Substitutions in a minibinder designed against UreE

The target is the urease accessory protein UreE from Alphaproteobacteria, and the sequence used may be a single domain of it. The binding site lies where a helix runs beside a pair of strands. All structures and binding effects described here come from computation, not experiment.

Target sequence: MILIETVIGDMREPELAAQLHRLEHADAVDTVTLGSADLARRRLRVTSERGADVAIALPRDVVLFNGAVLQLDDSHALIVRAAPTDWLRIIPHGAAAALELGYHAGNLHWRVRFAGSELLVAMDGPRAAYRARIARLVDDGLVTIAETASA

Starting binder, 91 residues: GDVETEEYEFVKTSDDKEAKIEFERVVTDETVKYTLKYTERKKDDDGNWYVVDEEEVEVTIPADEDESIILGMLLGLFLNYMDRMNDYIDQ

Computed backbone of the complex, before any changes:
């Protein structure tokens, strides 16, 4: 069991990147793959890609993120990798519908990105639950939920 | 044809709270980029400010693309941020 109580840094920092590059060539880098919900947590227990039992218990001011370095020494590294986000793709039909959609997304505190005139919503749960929150907009023909978009 | 930038900031404050909405529109020959950011901050007992809520969206479209849908969505989100700003500052 590995206990993680801090984040050493970001793998993209020059010194960390150089050391991780060397360790990767030595096949000495392990990974914990975390979905968006787990990245928001301070306390969790997960199994690494190589099967290590990892207990994470971070202070309130420390967050997990893609590329976070959890362990690093001369022979071993443990890093965080974010799982791909499941995106809900919503297409508003006209500026008035777009205004209504934008207000709803803000009100629902959705994590969103724009792709052209489409709204992408990061899903942390079932697609059906997200769809239900805007069912009126869909039923009234104001928006269309596209087939699927993935990261 | 140079870079054209439009910026707008709306801030509401009380003794120990701040809410801010920041809007930016950057136009080049090839693209238009929009950024809309909402931030809530609070002052702790030691007088230090810290962020309690933060949201940001960015979108880039070709300069010749119709902006009406994007602006619609951004206005909707802005109006919601205004409501959240008032709720946060006014209780």
């Amino acid at each position: 069991m590995i206990l993680i109580e801090t984040v050493i840094g970001d793998m993209r920092e020059p010194e960390l990147a150089a050391q991780l590059h060397r360790l990767e060539h030595a096949d000495a880098v392990d990974t914990v793959t975390l979905g968006s919900a787990d990245l928001a947590r301070r306390r969790l227990r997960v199994t690494s890609e190589r099967g290590a039992d990892v207990a994470i218990a971070l202070p309130r001011d420390v967050v997990l993120f893609n590329g976070a370095v959890l362990q690093l020494d001369d022979s071993h590294a443990l890093i965080v990798r974010a799982a791909p986000t499941d995106w809900l793709r919503i297409i508003p039909h006209g500026a008035a519908a777009a205004l209504e959609l934008g207000y709803h997304a803000g009100n629902l505190h959705w994590r969103v990105r724009f792709a052209g005139s489409e709204l992408l919503v990061a899903m942390d749960g079932p697609r059906a639950a997200y769809r239900a929150r805007i069912a009126r907009l869909v039923d009234d023909g104001l928006v269309t939920i596209a087939e699927t978009a993935s990261a | 044809g140079d870079v054209e930038t439009e910026e707008y900031e709306f801030v509401k404050t009380s003794d120990d709270k701040e809410a801010k909405i920041e809007f930016e529109r950057v136009v080049t020959d090839e693209t238009v980029k929009y950024t809309l950011k909402y931030t809530e901050r609070k002052k702790d007992d030691d007088g230090n400010w810290y962020v309690v809520d933060e949201e940001e969206v960015e979108v880039t479209i070709p300069a010749d693309e119709d902006e009406s849908i994007i602006l619609g969505m951004l206005l909707g989100l802005f109006l919601n941020y205004m409501d959240r700003m008032n709720d946060y500052i006014d209780q």

The target helix carries A95, A98, L99, G102, Y103, G106 and N107, and the strands carry V112, F114, E118 and L119. P92, G94, H109, G116 and S117 lie in loops. The binder faces this surface with its first helix and fourth strand. Each trial is compared with the parent, the best design up to that point.

Trial 1 makes L77Y, L79A and D83N in the binder helix. L77 grazes target G102, Y103 and G106, while L79 rests against Y103 and D83 hydrogen-bonds to it. Together, the substitutions push predicted binding downward. The variant cannot be placed reliably on the target, so a weakened hold on Y103 is only a possible cause.

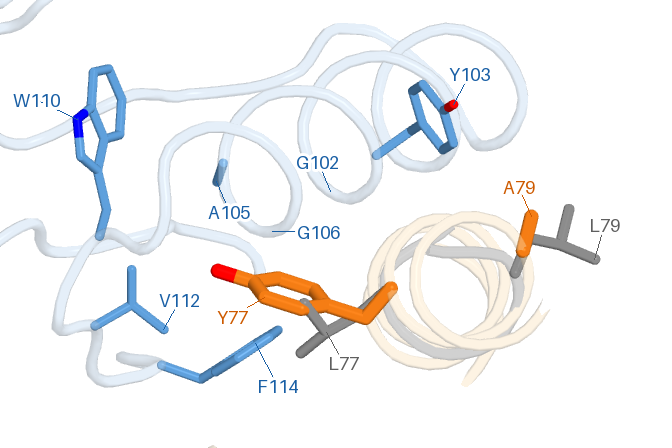
Binder substitutions L77Y and L79A near target G102, Y103, G106 and F114, with old side chains gray, new ones orange and target residues blue. The close-ups each come from a single predicted structure, whose polar contacts are dashed; the description keeps to bonds found in a majority of the models.

Trial 2 makes S68A, I69A and L79G in the helix. S68 brushes target A95, I69 lies against G94 and S117, and L79 meets Y103. By the model's reckoning, the variant is a far weaker binder than the parent. No dependable binding arrangement emerges. Two large nonpolar side chains are gone, and glycine may also destabilize the helix.

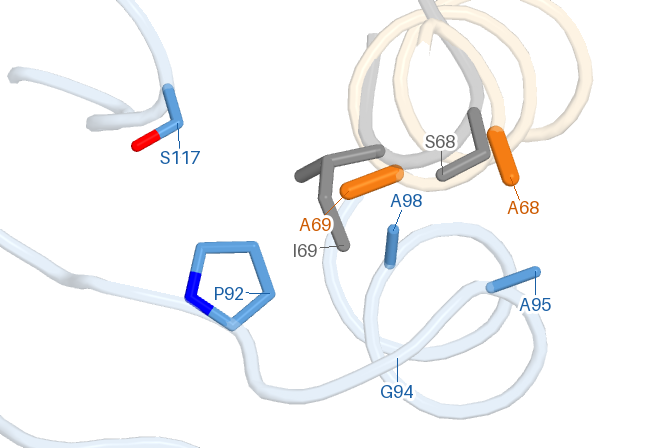
I69A and S68A near target P92, G94, A95 and S117.

Trial 3 makes L74F, L75Y and L77E in the helix. L74 contacts target F114, L75 contacts L99, and L77 skims the target helix. The variant's expected affinity sinks far below the parent's. Its placement is uncertain, but a charge and two bulky rings may fit poorly against this largely nonpolar surface.

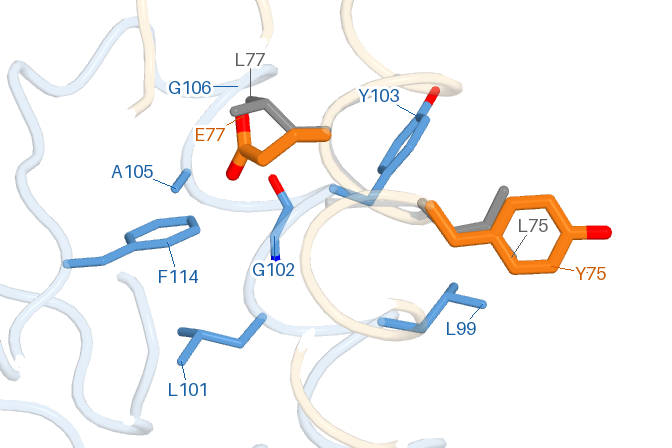
L75Y and L77E, with the variant laid onto the earlier design's pose, near target L99, G102, Y103 and F114.

Trial 4 makes D46N in a loop, and W49Y and V59A in the fourth strand. Only V59 has a steady target contact, with F114. Engineered into the parent, these substitutions tighten modelled binding, and all three are carried forward. A59 still meets F114. Its smaller side chain may seat the ring more comfortably, although its effect is not isolated.

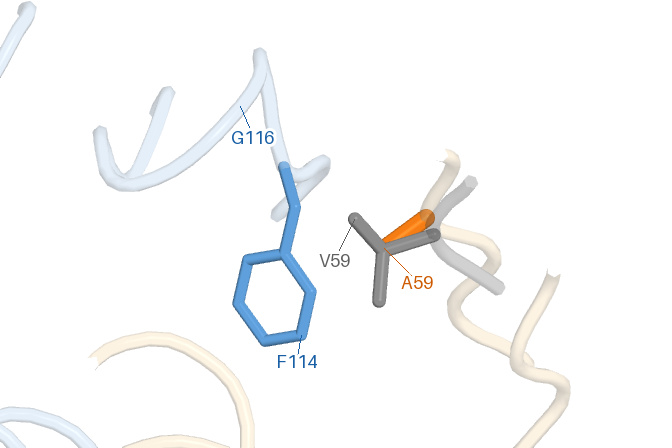
V59A near target F114 and G116.

Trial 5 makes T60Y in the fourth strand, and S68Y and L74F in the helix. T60 and S68 lightly touch target G116 and A95, respectively, and L74 sits against F114. The binder bearing these changes is predicted to engage the target less tightly than the parent does. Y60 has no lasting contact, Y68 settles on A95, and F74 still meets F114. Crowding there is possible, but the contacts give no clear explanation.

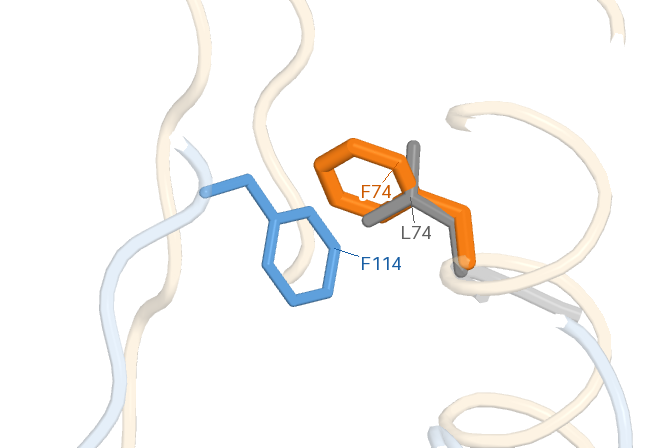
L74F beside target F114.

Trial 6 makes E40L and E54Y in the third and fourth strands, where neither glutamate contacts the target consistently. With this pair, the computed association improves, and the variant becomes the parent. Neither new residue holds a target contact, though binder M73 now reaches target E118. The effect may be indirect, since leucine and tyrosine generally suit strands better than glutamate does.

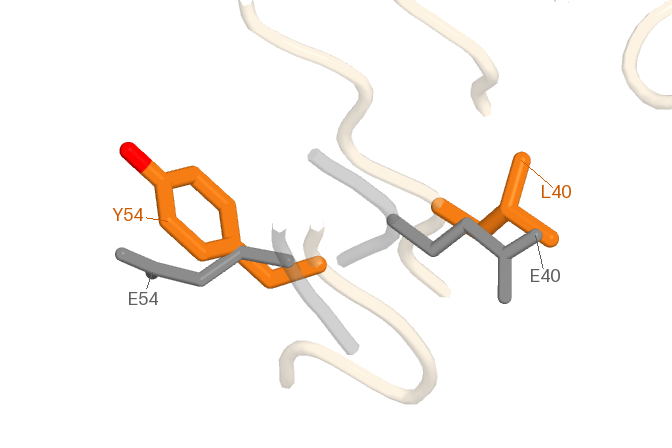
E40L and E54Y, with no target residue close enough to be drawn.

Trial 7 makes Y50K in the fourth strand, and L79I and D83Y in the helix. Y50 leans on target R60, while L79 and D83 engage Y103. On balance, the substitutions leave predicted binding about where it was, and the parent stays. K50 loses R60, and I79 and Y83 both lie against Y103, without the former hydrogen bond. Elsewhere, binder E65 and L77 gain contacts while N80 and R84 lose some, so the changes may cancel.

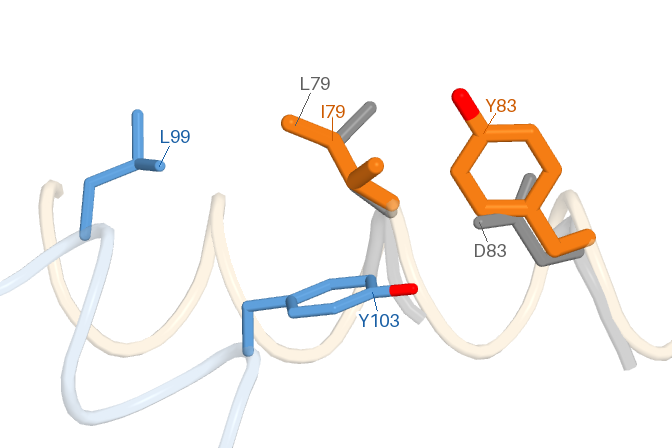
L79I and D83Y near target L99 and Y103.

Trial 8 makes Y50M in the fourth strand and I70T in the helix, replacing residues that touch target R60 and F114, respectively. The model rates the variant a stronger binder than the parent, and both substitutions are kept. M50 gives up R60, but T70 hydrogen-bonds to the backbone of target G116, and binder R84 to that of G106. A small hydroxyl-bearing side chain plausibly suits the exposed loop backbone, though M50 may also contribute.

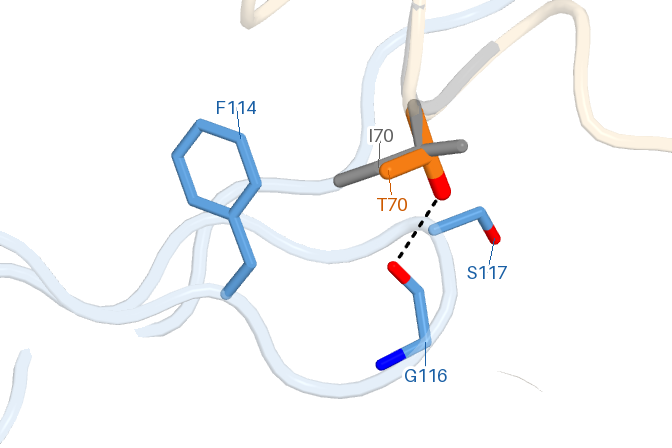
I70T near target F114, G116 and S117.

Trial 9 makes A59L in the fourth strand, and L74K and L79S in the helix. A59 and L74 adjoin target F114, and L79 adjoins Y103. The variant's predicted affinity falls far below the parent's. L59 retains F114, but K74 and S79 scarcely reach their rings, and binder L75 loses target L99. The lost nonpolar packing probably outweighs new contacts from binder E55 to H109 and from binder V57 to V112.

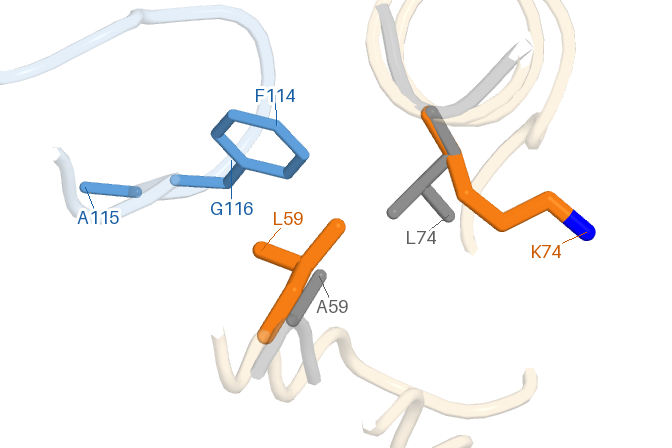
A59L and L74K near target F114, A115 and G116.

Trial 10 makes A59V in the fourth strand and N80W in the helix. A59 touches target F114, while N80 fits against Y103, G106 and N107 and hydrogen-bonds to the N107 backbone. Introduced into the parent, the pair loosens computed binding. V59 keeps F114, and W80 extends to target H109, but the N107 bond disappears, as do those from binder R84 to G106 and H109. The large ring likely disrupts this polar network.

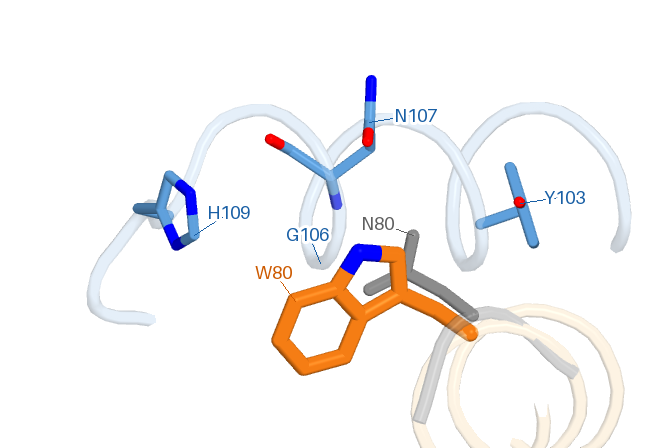
N80W near target Y103, G106, N107 and H109.

Trial 11 makes T31N in the third strand, and G72A and M73L in the helix. T31 has no stable target contact, and G72 grazes target A95, A98 and L99. M73 nestles among target P92, A98, F114, S117, E118 and L119. The resulting binder is expected to engage the target about as tightly as the parent, which is retained. A72 sits more firmly on the same neighbours, and L73 exchanges E118 and L119 for L101. Leucine appears to be a workable nonpolar replacement in this combination.

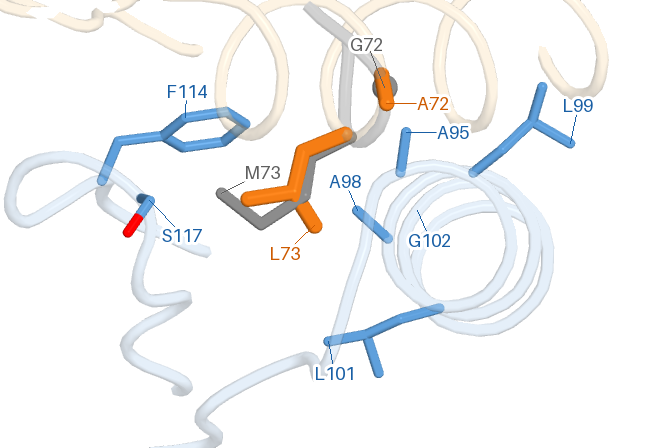
M73L and G72A near target A95, A98, L99, L101 and F114.

Trial 12 makes S68M, M73T and L74W in the helix. S68 skims target A95, M73 occupies the pocket between the target's helix and strands, and L74 meets F114. With these changes, the modelled association deteriorates sharply. T73 hydrogen-bonds to the target A98 backbone but loses P92, S117 and E118, while M68 and W74 keep the old partners. An underfilled pocket and excess bulk beside F114 are both plausible causes.

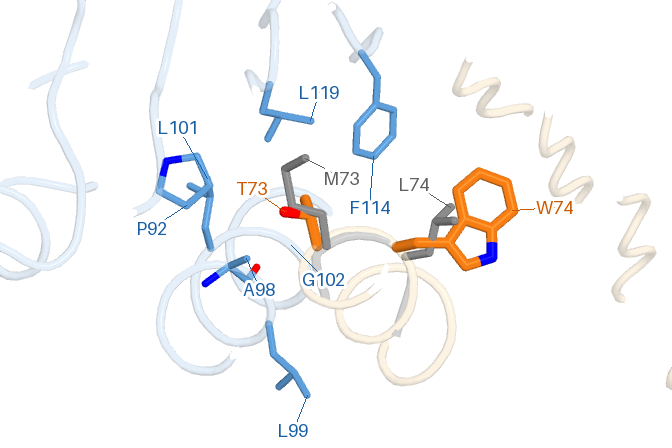
M73T and L74W near target P92, A98, F114 and L119.

Trial 13 makes A59F in the fourth strand, and M73N and L77T in the helix. A59 abuts target F114, M73 fills the pocket, and L77 brushes the target helix. The set pushes predicted binding steeply downward. The binder docks differently, with none of the new residues in steady contact with the target. A polar group in the pocket or a large ring at position 59 may disfavor the original fit.

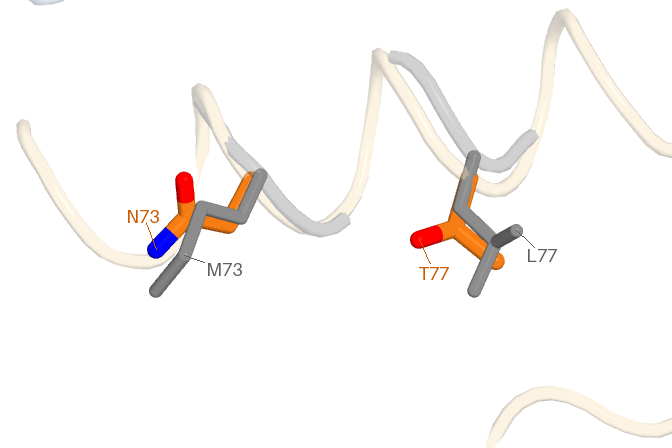
M73N and L77T, with the old binder laid onto the new pose and no target residue close enough to be drawn.

Trial 14 makes S68A and N80H in the helix. S68 lightly touches target A95, and N80 bonds to the N107 backbone beside Y103 and G106. In the model's estimate, the variant is a much weaker binder than the parent. A68 remains a marginal contact. H80 keeps the same neighbours but bonds to the G106 backbone instead. Asparagine's size and bonding geometry may matter here, although S68A could share responsibility.

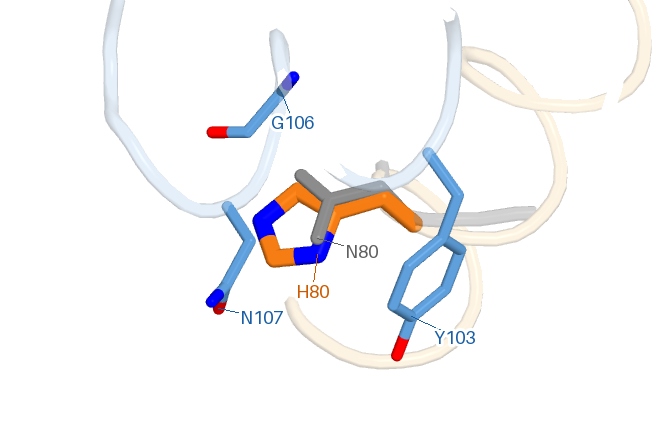
N80H near target Y103, G106 and N107.

Trial 15 makes V32T in the third strand, M50Y in the fourth and G72Y in the helix. V32 and M50 lack steady target contacts, and G72 only grazes target A95, A98 and L99. The variant's computed affinity rises above the parent's, and all three substitutions are kept. Y72 rests on A95, and binder E55 gains a hydrogen bond to H109, while T70 loses its bond to G116. Replacing glycine may add packing and steady the helix, though the strand changes could also help.

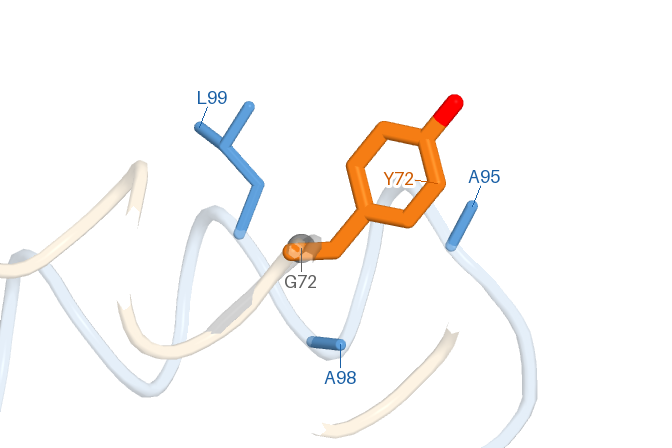
G72Y near target A95, A98 and L99.

The trial 15 variant is the best design overall and is predicted to bind far better than the start, with a confidently modelled interface. It carries V32T, E40L, D46N, W49Y, E54Y, V59A, I70T and G72Y, with position 50 restored to tyrosine.

Final binder: GDVETEEYEFVKTSDDKEAKIEFERVVTDETTKYTLKYTLRKKDDNGNYYVVDYEEVEATIPADEDESITLYMLLGLFLNYMDRMNDYIDQ

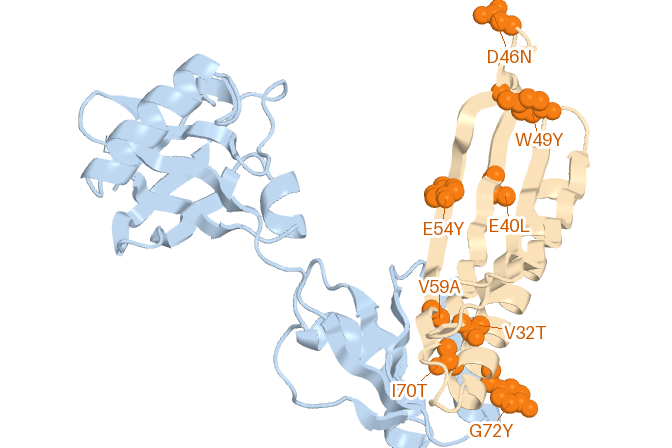
The whole final complex, with the target pale blue, the binder pale orange and side chains that differ from the start as orange spheres.

The predictions favor a nonpolar core with a polar edge. In the core, binder position 73 fills the pocket around target A98 and F114 with methionine, or perhaps leucine. Binder V57, A59, T70 and L74 surround F114 with small to medium side chains. Binder I69 covers target G94 and S117, while binder Y72, L75 and L79 meet A95, L99 and Y103, respectively. At the edge, the favored hydrogen bonds run from binder N80 to the N107 backbone, D83 to Y103, R84 to the G106 backbone and H109, and E55 to H109.

The predictions disfavor variants with short polar residues at binder position 73, aromatic residues or lysine at 74, very small residues at 79, or rings at 80. All variants replacing L77 also fare worse, despite its light contact. Because every trial combines substitutions, these preferences are inferences from recurring patterns.